# A nanobody on the helical face of FliS

The starting design is a 116-residue nanobody (VHH) that rests its three binding loops, CDR1, CDR2 and CDR3, against helices of the flagellar secretion chaperone FliS from Aeromonadales. Every structure here is predicted, and every binding outcome is calculated from the modelled interface rather than measured.

Target sequence: MYGRNLKAYRKTNLEAELSVADPHRVVQMMFEGLLERLSQAKGAILRKDYEYKADRISKATGIINGLQMSLDDKQDPELAQRMYALYDYMKELLTSASVKLDVAPIDEVIELLLPIKQAWDNIPESEKQKAQAVLDKKGS

Starting nanobody: QLQLVESGGGLVQAGGSMRLSCAASGSIEFISMGWHRQAPGKQRELVAAITGRRITYDDSVKGRFTISRDNTKNTVYLQMNSLKVEDTAVYYCARKGRGSPEFAYWGQGTQVTVSS

Structure prediction before any mutation:
């Protein structure tokens, strides 16, 4: 009980501190966790472990919801709307994979996700340093 | 607000072909888009839907109608071949609402009349 409550509290506090320290890395971890859960769901379908498949797909859907809720529509509203629609489509694919016990829709989610993750991972270090300098100035 | 404008309707003889277009004022990529029709005295019915790469047809039009889209033009098409008198209806372009299973945005409709 203590460890579970501490993890929920510490995750919330760590996300607040990570937002101050490195918000780019938080999103990277969400993409990594999503890919891991998708891979695990595929394996579960193939070995007919349907309880684990349901759990992994549910967790993957939760991460997609988090990414979707994190979209910033102020600077580029049309891009944000397209990304919102893309995440909705991914959730529809995961539902289809779970109902039909079919890995192909999960493979399509992975195909759609990888270019987004690659673009996020390739943000230049100079842009990360600019964001850190802004945070340091506000923290002073 | 998103606007949907249908075009391409008209009069055609049975056995003929017609292509409907639906121009959207914003991006339709990965959004659920559909064509519905309403014949006189009947309820509006789904004819075809497209979401990403997934396409659904009503059984009455399978093999005769083809839905497609052009994301660069934000346009959805309905190619209608081997038209029958029973296909006579007002055809509506529609889009689902954000995060909703239901179609929420509708065009004005375009009349398709198939004469024998």
């Amino acid at each position: 009980m203590y460890g579970r409550n501490l993890k929920a509290y510490r995750k919330t506090n760590l996300e607040a501190e990570l937002s101050v320290a490195d918000p780019h890395r938080v999103v990277q971890m969400m993409f990594e966790g999503l890919l891991e859960r998708l891979s695990q769901a595929k394996g579960a379908i193939l070995r007919k472990d349907y309880e684990y498949k349901a759990d992994r797909i549910s967790k993957a859907t939760g991460i997609i919801n988090g990414l979707q809720m994190s979209l910033d529509d102020k600077q580029d509203p049309e891009l944000a709307q397209r990304m919102y629609a893309l995440y909705d489509y991914m959730k529809e694919l995961l539902t289809s994979a779970s109902v039909k016990l079919d890995v192909a829709p999960i493979d399509e989610v992975i195909e759609l996700l990888l270019p987004i993750k690659q673009a996020w991972d390739n943000i230049p270090e100079s842009e990360k340093q600019k964001a850190q300098a802004v945070l340091d100035k506000k923290g002073s | 607000q998103l606007q949907l404008v249908e075009s391409g309707g008209g009069l055609v003889q049975a056995g003929g072909s017609m292509r409907l277009s639906c121009a959207a004022s914003g991006s339709i990529e990965f959004i659920s888009m559909g064509w519905h029709r309403q014949a006189p005295g009947k309820q509006r019915e789904l004819v075809a839907a497209i979401t990403g790469r997934r396409i659904t047809y009503d059984d009455s039009v399978k093999g005769r109608f083809t839905i497609s889209r052009d994301n660069t033009k934000n346009t959805v098409y309905l190619q209608m071949n081997s038209l029958k008198v029973e296909d006579t209806a007002v055809y509506y372009c529609a889009r689902k609402g954000r995060g909703s299973p239901e179609f929420a945005y509708w065009g004005q409709g375009t009349q398709v009349t198939v004469s024998s």

Residues are numbered sequentially along each chain, not by an antibody scheme. In CDR1, Phe30 lies against target Ala85, Leu86, Tyr89 and Leu112, while Glu29 pairs with target Arg82. In CDR2, Thr51 rests on target Tyr89, and Arg53 makes a backbone hydrogen bond to that tyrosine and salt bridges to target Glu108 and Glu111. Its neighbour Arg54 leans on target Leu93, near Lys100. From CDR3, Arg98 meets target Tyr84.

## 1. p.Arg54Leu

Predicted affinity is higher with p.Arg54Leu, and this candidate becomes the running best. The arginine holds a positive charge near that of target Lys100. Leucine removes the charge, keeps the contact with target Leu93 and also settles against Tyr89 and Glu92. Less repulsion and broader packing probably outweigh the salt bridge lost between binder Arg53 and target Glu111.

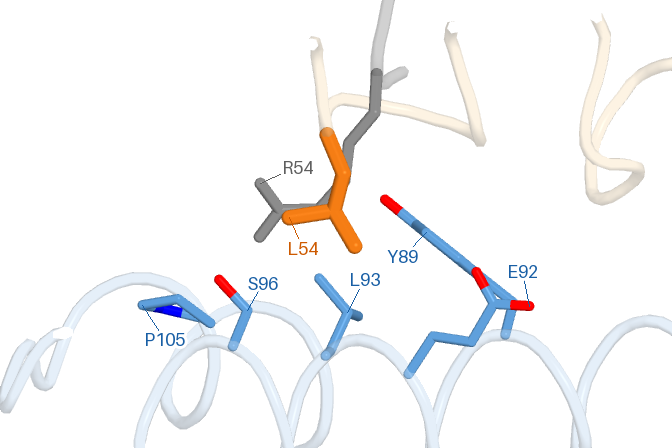
The p.Arg54Leu site, with the old side chain in gray, the new one in orange and target residues, including Tyr89, Glu92 and Leu93, in blue. In every panel, a dashed line is a polar contact in that particular model; only those that persist from model to model count as bonds in the text.

## 2. p.Leu54Arg, p.Pro101Ser and p.Phe103Tyr

Combining the reversion p.Leu54Arg with p.Pro101Ser and p.Phe103Tyr gives a predicted loss. The restored arginine finds a salt bridge to target Glu92 but again approaches Lys100. Neither CDR3 position holds a lasting target contact, before or after. Renewed repulsion is a plausible cause, although the three effects cannot be separated.

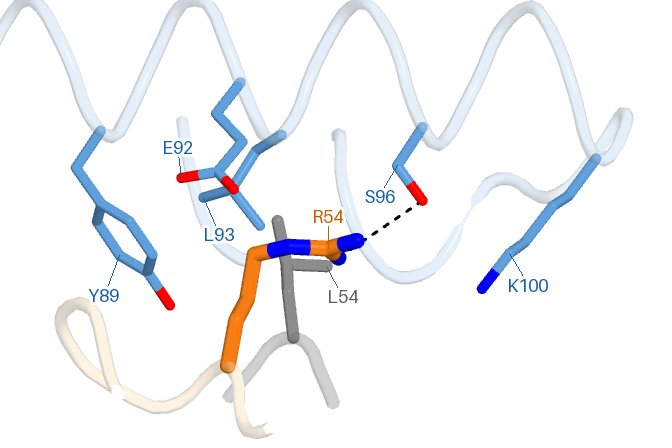
The p.Leu54Arg site with target Tyr89, Glu92, Leu93 and Lys100.

## 3. p.Lys96Arg

The p.Lys96Arg candidate scores below the running best. The CDR3 lysine makes no sustained contact with FliS, and arginine only grazes target Glu92. The charges are complementary, but no salt bridge forms, and the contacts do not explain the loss.

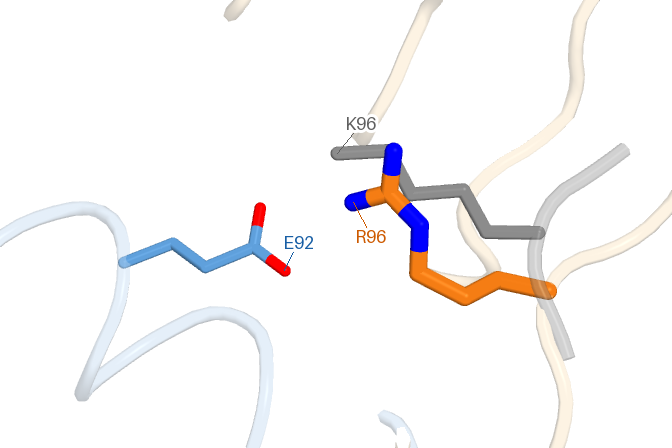
The p.Lys96Arg site with target Glu92.

## 4. p.Ile31Thr, p.Ser32Pro and p.Arg98Tyr

Together, p.Ile31Thr, p.Ser32Pro and p.Arg98Tyr make a poorer predicted binder. In CDR1, threonine brushes target Ala85 as isoleucine does, while proline gives up serine's faint contact with target Glu92. In CDR3, tyrosine lies on target Gln81 and Ala85 instead of Tyr84. No single substitution can be blamed.

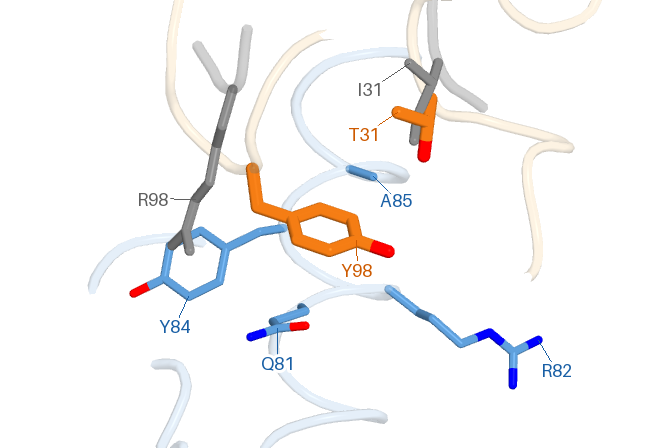
The p.Arg98Tyr and p.Ile31Thr sites with target Gln81, Tyr84 and Ala85.

## 5. p.Phe30Leu, p.Ile31Glu and p.Ser32Thr

A large predicted loss follows p.Phe30Leu, p.Ile31Glu and p.Ser32Thr, and the nanobody can no longer be placed reliably. In the running best, Phe30 covers the nonpolar patch around target Leu86 and Tyr89. Leucine may fill that space less well, and glutamate may bring an unpaired charge toward target Ala85, but neither effect is isolated.

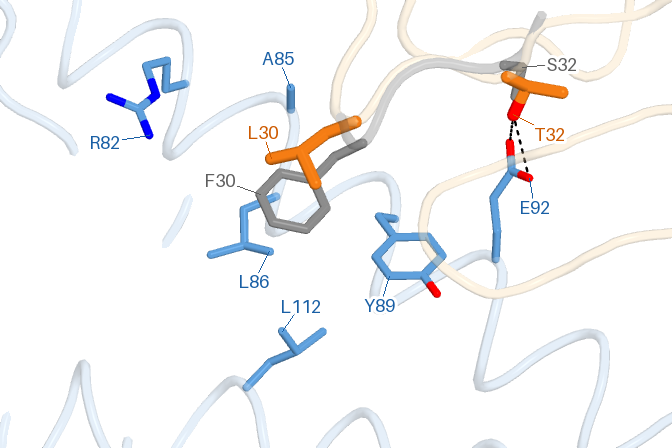
The p.Phe30Leu and p.Ser32Thr sites with target Ala85, Leu86, Tyr89, Glu92 and Leu112.

## 6. p.Gly52Ile and p.Leu54Asp

With p.Gly52Ile and p.Leu54Asp, predicted affinity is far lower and the binding geometry becomes uncertain. Binder Gly52 just reaches target Tyr89, so a branched side chain could crowd the interface or distort CDR2. Aspartate would replace leucine's packing with a negative charge beside target Glu92. Either change might account for the result.

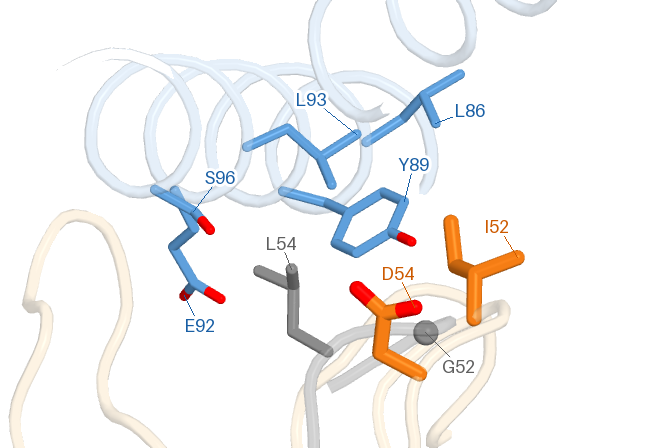
The p.Leu54Asp and p.Gly52Ile sites with target Tyr89, Glu92 and Leu93.

## 7. p.Ser32Pro, p.Thr51Gln and p.Arg98Tyr

The combination of p.Ser32Pro, p.Thr51Gln and p.Arg98Tyr is favored by the calculation, and all three join Leu54 in the running best. Proline again has no steady contact, and tyrosine again rests on target Gln81 and Ala85. Glutamine keeps threonine's contact with target Tyr89 but not with Glu92. These contacts offer no clear reason for the gain. The contrast with candidate 4 could come from adding Gln51, keeping Ile31, or both.

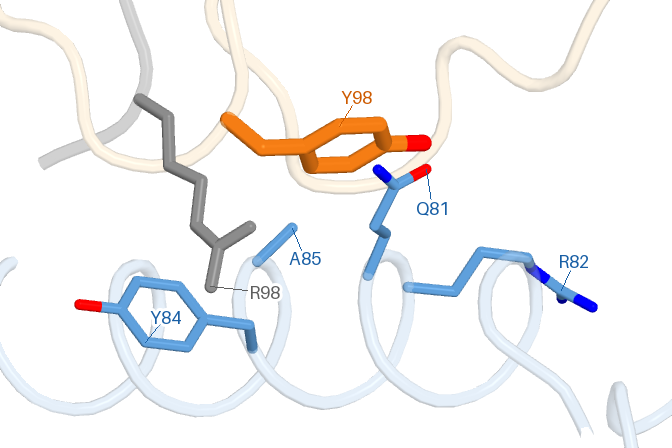
The p.Arg98Tyr site with target Gln81, Tyr84 and Ala85.

## 8. p.Arg53His and p.Leu54Tyr

The candidate carrying p.Arg53His and p.Leu54Tyr scores far below the running best and yields no dependable model of the complex. Histidine, shorter and mostly neutral, is unlikely to preserve arginine's salt bridge to target Glu108. Tyrosine may also be too bulky for leucine's place against target Tyr89, Glu92 and Leu93.

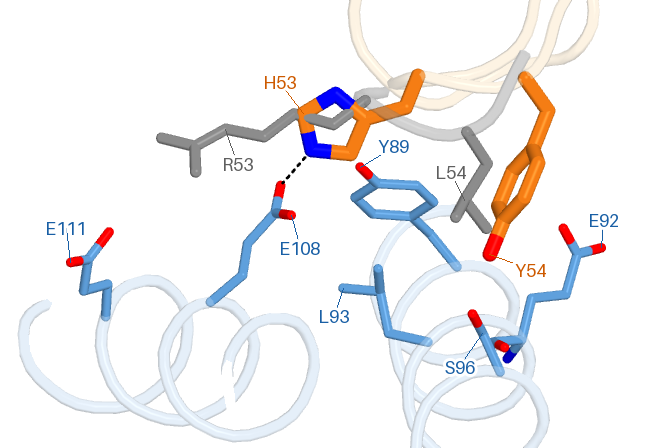
The p.Leu54Tyr and p.Arg53His sites with target Tyr89, Leu93, Glu108 and Glu111.

## 9. p.Gly52Pro and p.Tyr98Phe

Pairing p.Gly52Pro with p.Tyr98Phe produces a much poorer predicted binder, whose placement is unresolved. Phenylalanine removes only a hydroxyl from the ring beside target Gln81 and Ala85, whereas proline sharply restricts the CDR2 backbone. Alongside candidate 6, this suggests that the loop needs the small size or flexibility of Gly52, although both candidates carry a second substitution.

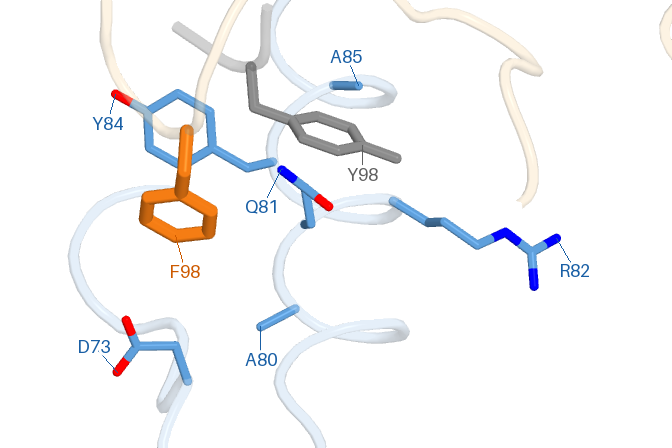
The p.Tyr98Phe site with target Gln81, Tyr84 and Ala85.

## 10. p.Tyr98Asn

Predicted affinity is essentially unchanged by p.Tyr98Asn, so the running best keeps tyrosine. Asparagine exchanges contacts with target Gln81 and Ala85 for one with Tyr84, and binder Gly99 gains a backbone hydrogen bond to target Asp88. The changes appear to balance, implying that an aromatic ring is not essential here.

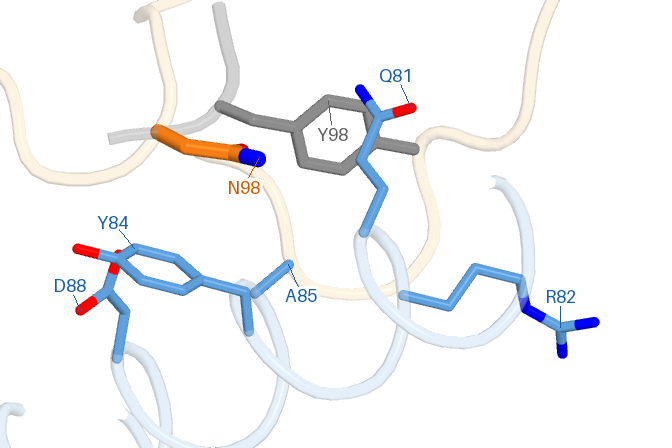
The p.Tyr98Asn site with target Gln81, Tyr84, Ala85 and Asp88.

## 11. p.Ser27Gln and p.Phe103Tyr

A predicted gain comes with p.Ser27Gln and p.Phe103Tyr, and both are carried forward. Where serine only skims target Arg82, the longer glutamine lies against it. Binder position 103 has no persistent contact with either ring. The added CDR1 packing is the visible difference, but an indirect contribution from Tyr103 remains possible.

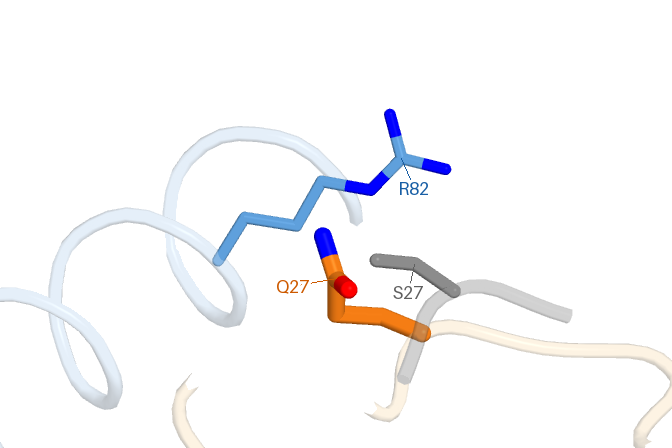
The p.Ser27Gln site with target Arg82.

## 12. p.Ile31Thr

On its own, p.Ile31Thr is disfavored by the calculation. Both side chains make only glancing contact with target Ala85, which leaves the loss unexplained. The smaller, more polar threonine may alter how CDR1 is supported.

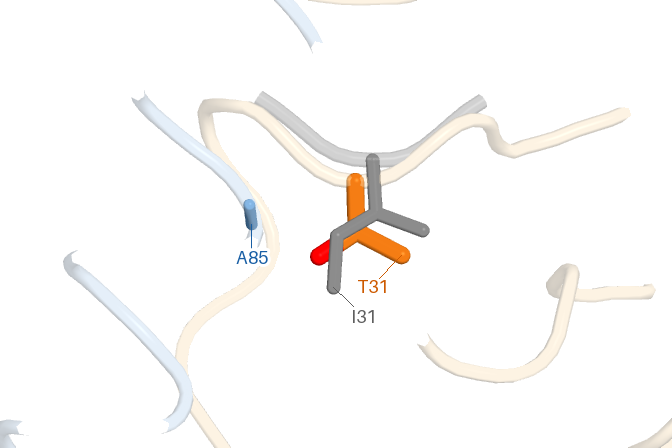
The p.Ile31Thr site with target Ala85.

## 13. p.Pro101Asn

The p.Pro101Asn candidate scores about level with the running best and is not retained. Neither residue engages FliS consistently, and in this background CDR3 seems to tolerate losing proline's backbone constraint.

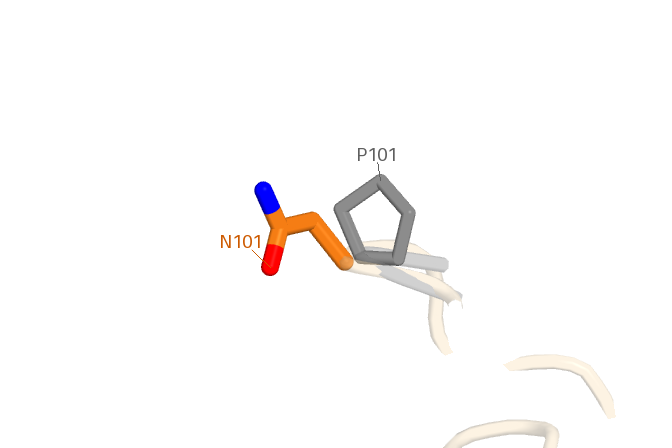
The p.Pro101Asn site, with no target residue near enough to draw.

## 14. p.Ile31Thr and p.Lys96Arg

Introduced together, p.Ile31Thr and p.Lys96Arg make a better predicted binder, which becomes the running best. Threonine still only brushes target Ala85, but arginine forms salt bridges to target Asp88 and Glu92 that lysine does not. Binder Gln27 and Gln51 gain hydrogen bonds to target Arg82 and Asp88, respectively. Binder Tyr98 shifts from target Gln81 to Tyr84, and binder Arg53 loses its packing against target Glu108 while keeping the salt bridge.

Arginine's broad guanidinium group suits two carboxylates one helical turn apart. Yet each substitution alone gives a predicted loss, in candidates 3 and 12. The two may cooperate, or the substitutions adopted since candidate 3 may help position the arginine.

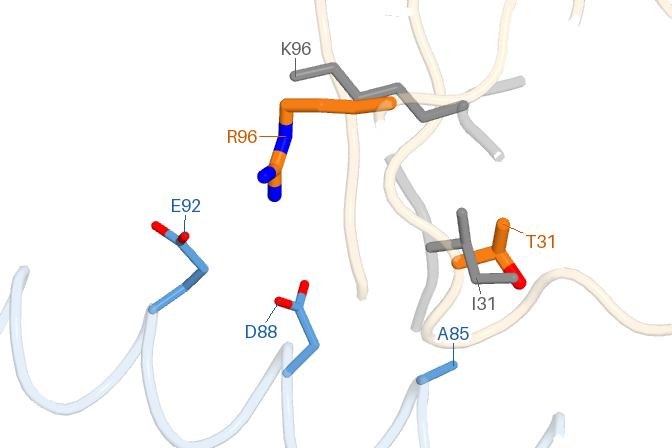
The p.Lys96Arg and p.Ile31Thr sites with target Ala85, Asp88 and Glu92.

## 15. p.Gln27Ser

The reversion p.Gln27Ser leaves predicted affinity about the same, and Gln27 stays. Serine loses the hydrogen bond to target Arg82 but still rests against it. That bond apparently adds little, perhaps because water can satisfy the same groups.

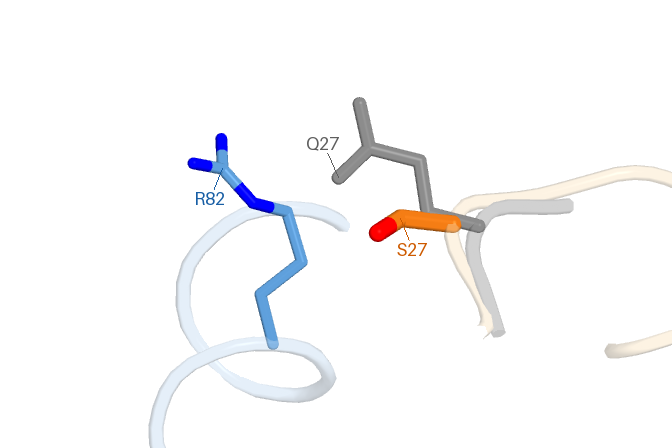
The p.Gln27Ser site with target Arg82.

## 16. p.Pro101Asn

Applied to the present running best, p.Pro101Asn brings a large predicted loss. The position still has no steady contact, yet binder Arg96 loses its salt bridges to target Asp88 and Glu92, and binder Gln51 loses its hydrogen bond to target Asp88. Packing returns between binder Arg53 and target Glu108, and between binder Tyr98 and target Gln81. Proline may help hold CDR3 in shape for the polar network, which the parent of candidate 13 lacks, though any such role could be specific to this sequence.

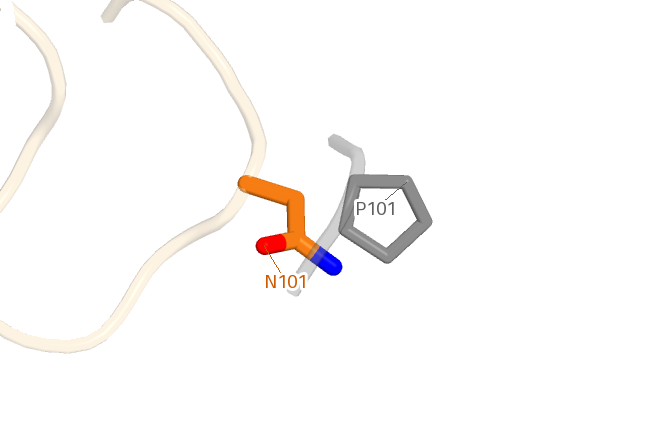
The p.Pro101Asn site, with no target residue within drawing range.

## 17. p.Gln27Ser and p.Pro101Asn

With both p.Gln27Ser and p.Pro101Asn, the candidate scores on a par with the running best, which stands. Serine rests on target Arg82 without the hydrogen bond, and asparagine forms no lasting contact. The penalty seen in candidate 16 disappears, for reasons the contacts do not reveal. Any need for Pro101 evidently depends on the rest of the nanobody.

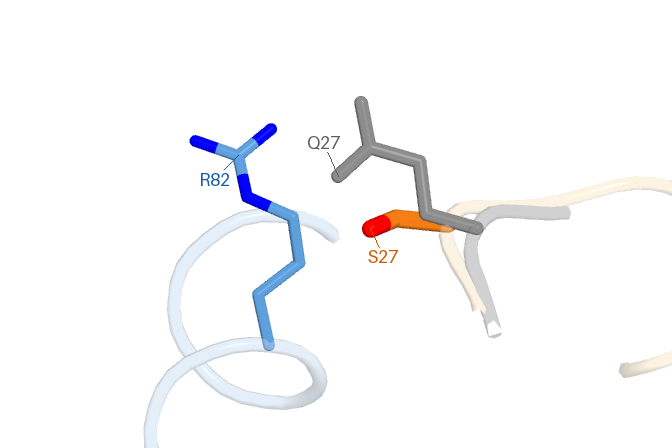
The p.Gln27Ser site beside target Arg82.

## The resulting design and what FliS asks of a binder

Candidate 14 is the best design overall, with a confidently modelled interface and far higher predicted affinity than the start. It carries p.Ser27Gln, p.Ile31Thr, p.Ser32Pro, p.Thr51Gln, p.Arg54Leu, p.Lys96Arg, p.Arg98Tyr and p.Phe103Tyr.

Final nanobody: QLQLVESGGGLVQAGGSMRLSCAASGQIEFTPMGWHRQAPGKQRELVAAIQGRLITYDDSVKGRFTISRDNTKNTVYLQMNSLKVEDTAVYYCARRGYGSPEYAYWGQGTQVTVSS

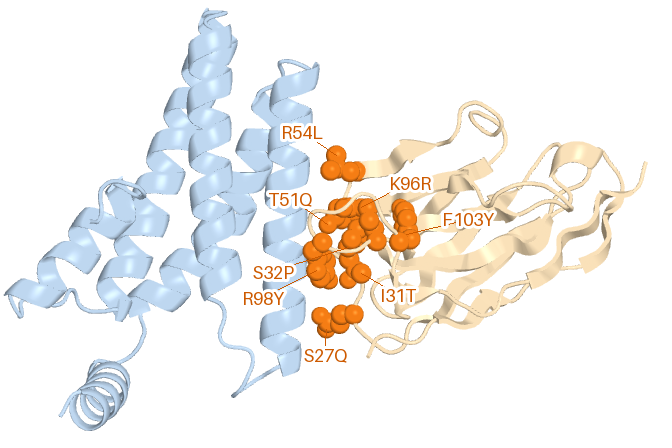
The whole final complex, with FliS in pale blue, the nanobody in pale orange and side chains that differ from the start as orange spheres.

The predictions favor nonpolar packing around target Tyr89. Binder Phe30 supplies an aromatic ring that also covers target Ala85, Leu86 and Leu112, and binder Leu54 supplies a medium-sized, uncharged side chain toward target Leu93.

Around this centre, they favor positive charges and hydrogen-bond donors facing the target's acids. Binder Arg53 pairs with target Glu108, and binder Arg96, in a suitable background, spans target Asp88 and Glu92. Binder Gln51 and the Gly99 backbone also bond to that aspartate. The edges are more permissive, accepting glutamine or serine at binder position 27 and, where tested, tyrosine or asparagine at 98.

The calculation disfavors candidates that replace binder Phe30, Gly52 or Arg53, or put a charged or bulky residue at 54, although that evidence comes largely from combined substitutions. Binder positions 31, 96 and 101 respond differently in different backgrounds, so a predicted result there needs checking again whenever the surrounding loops change.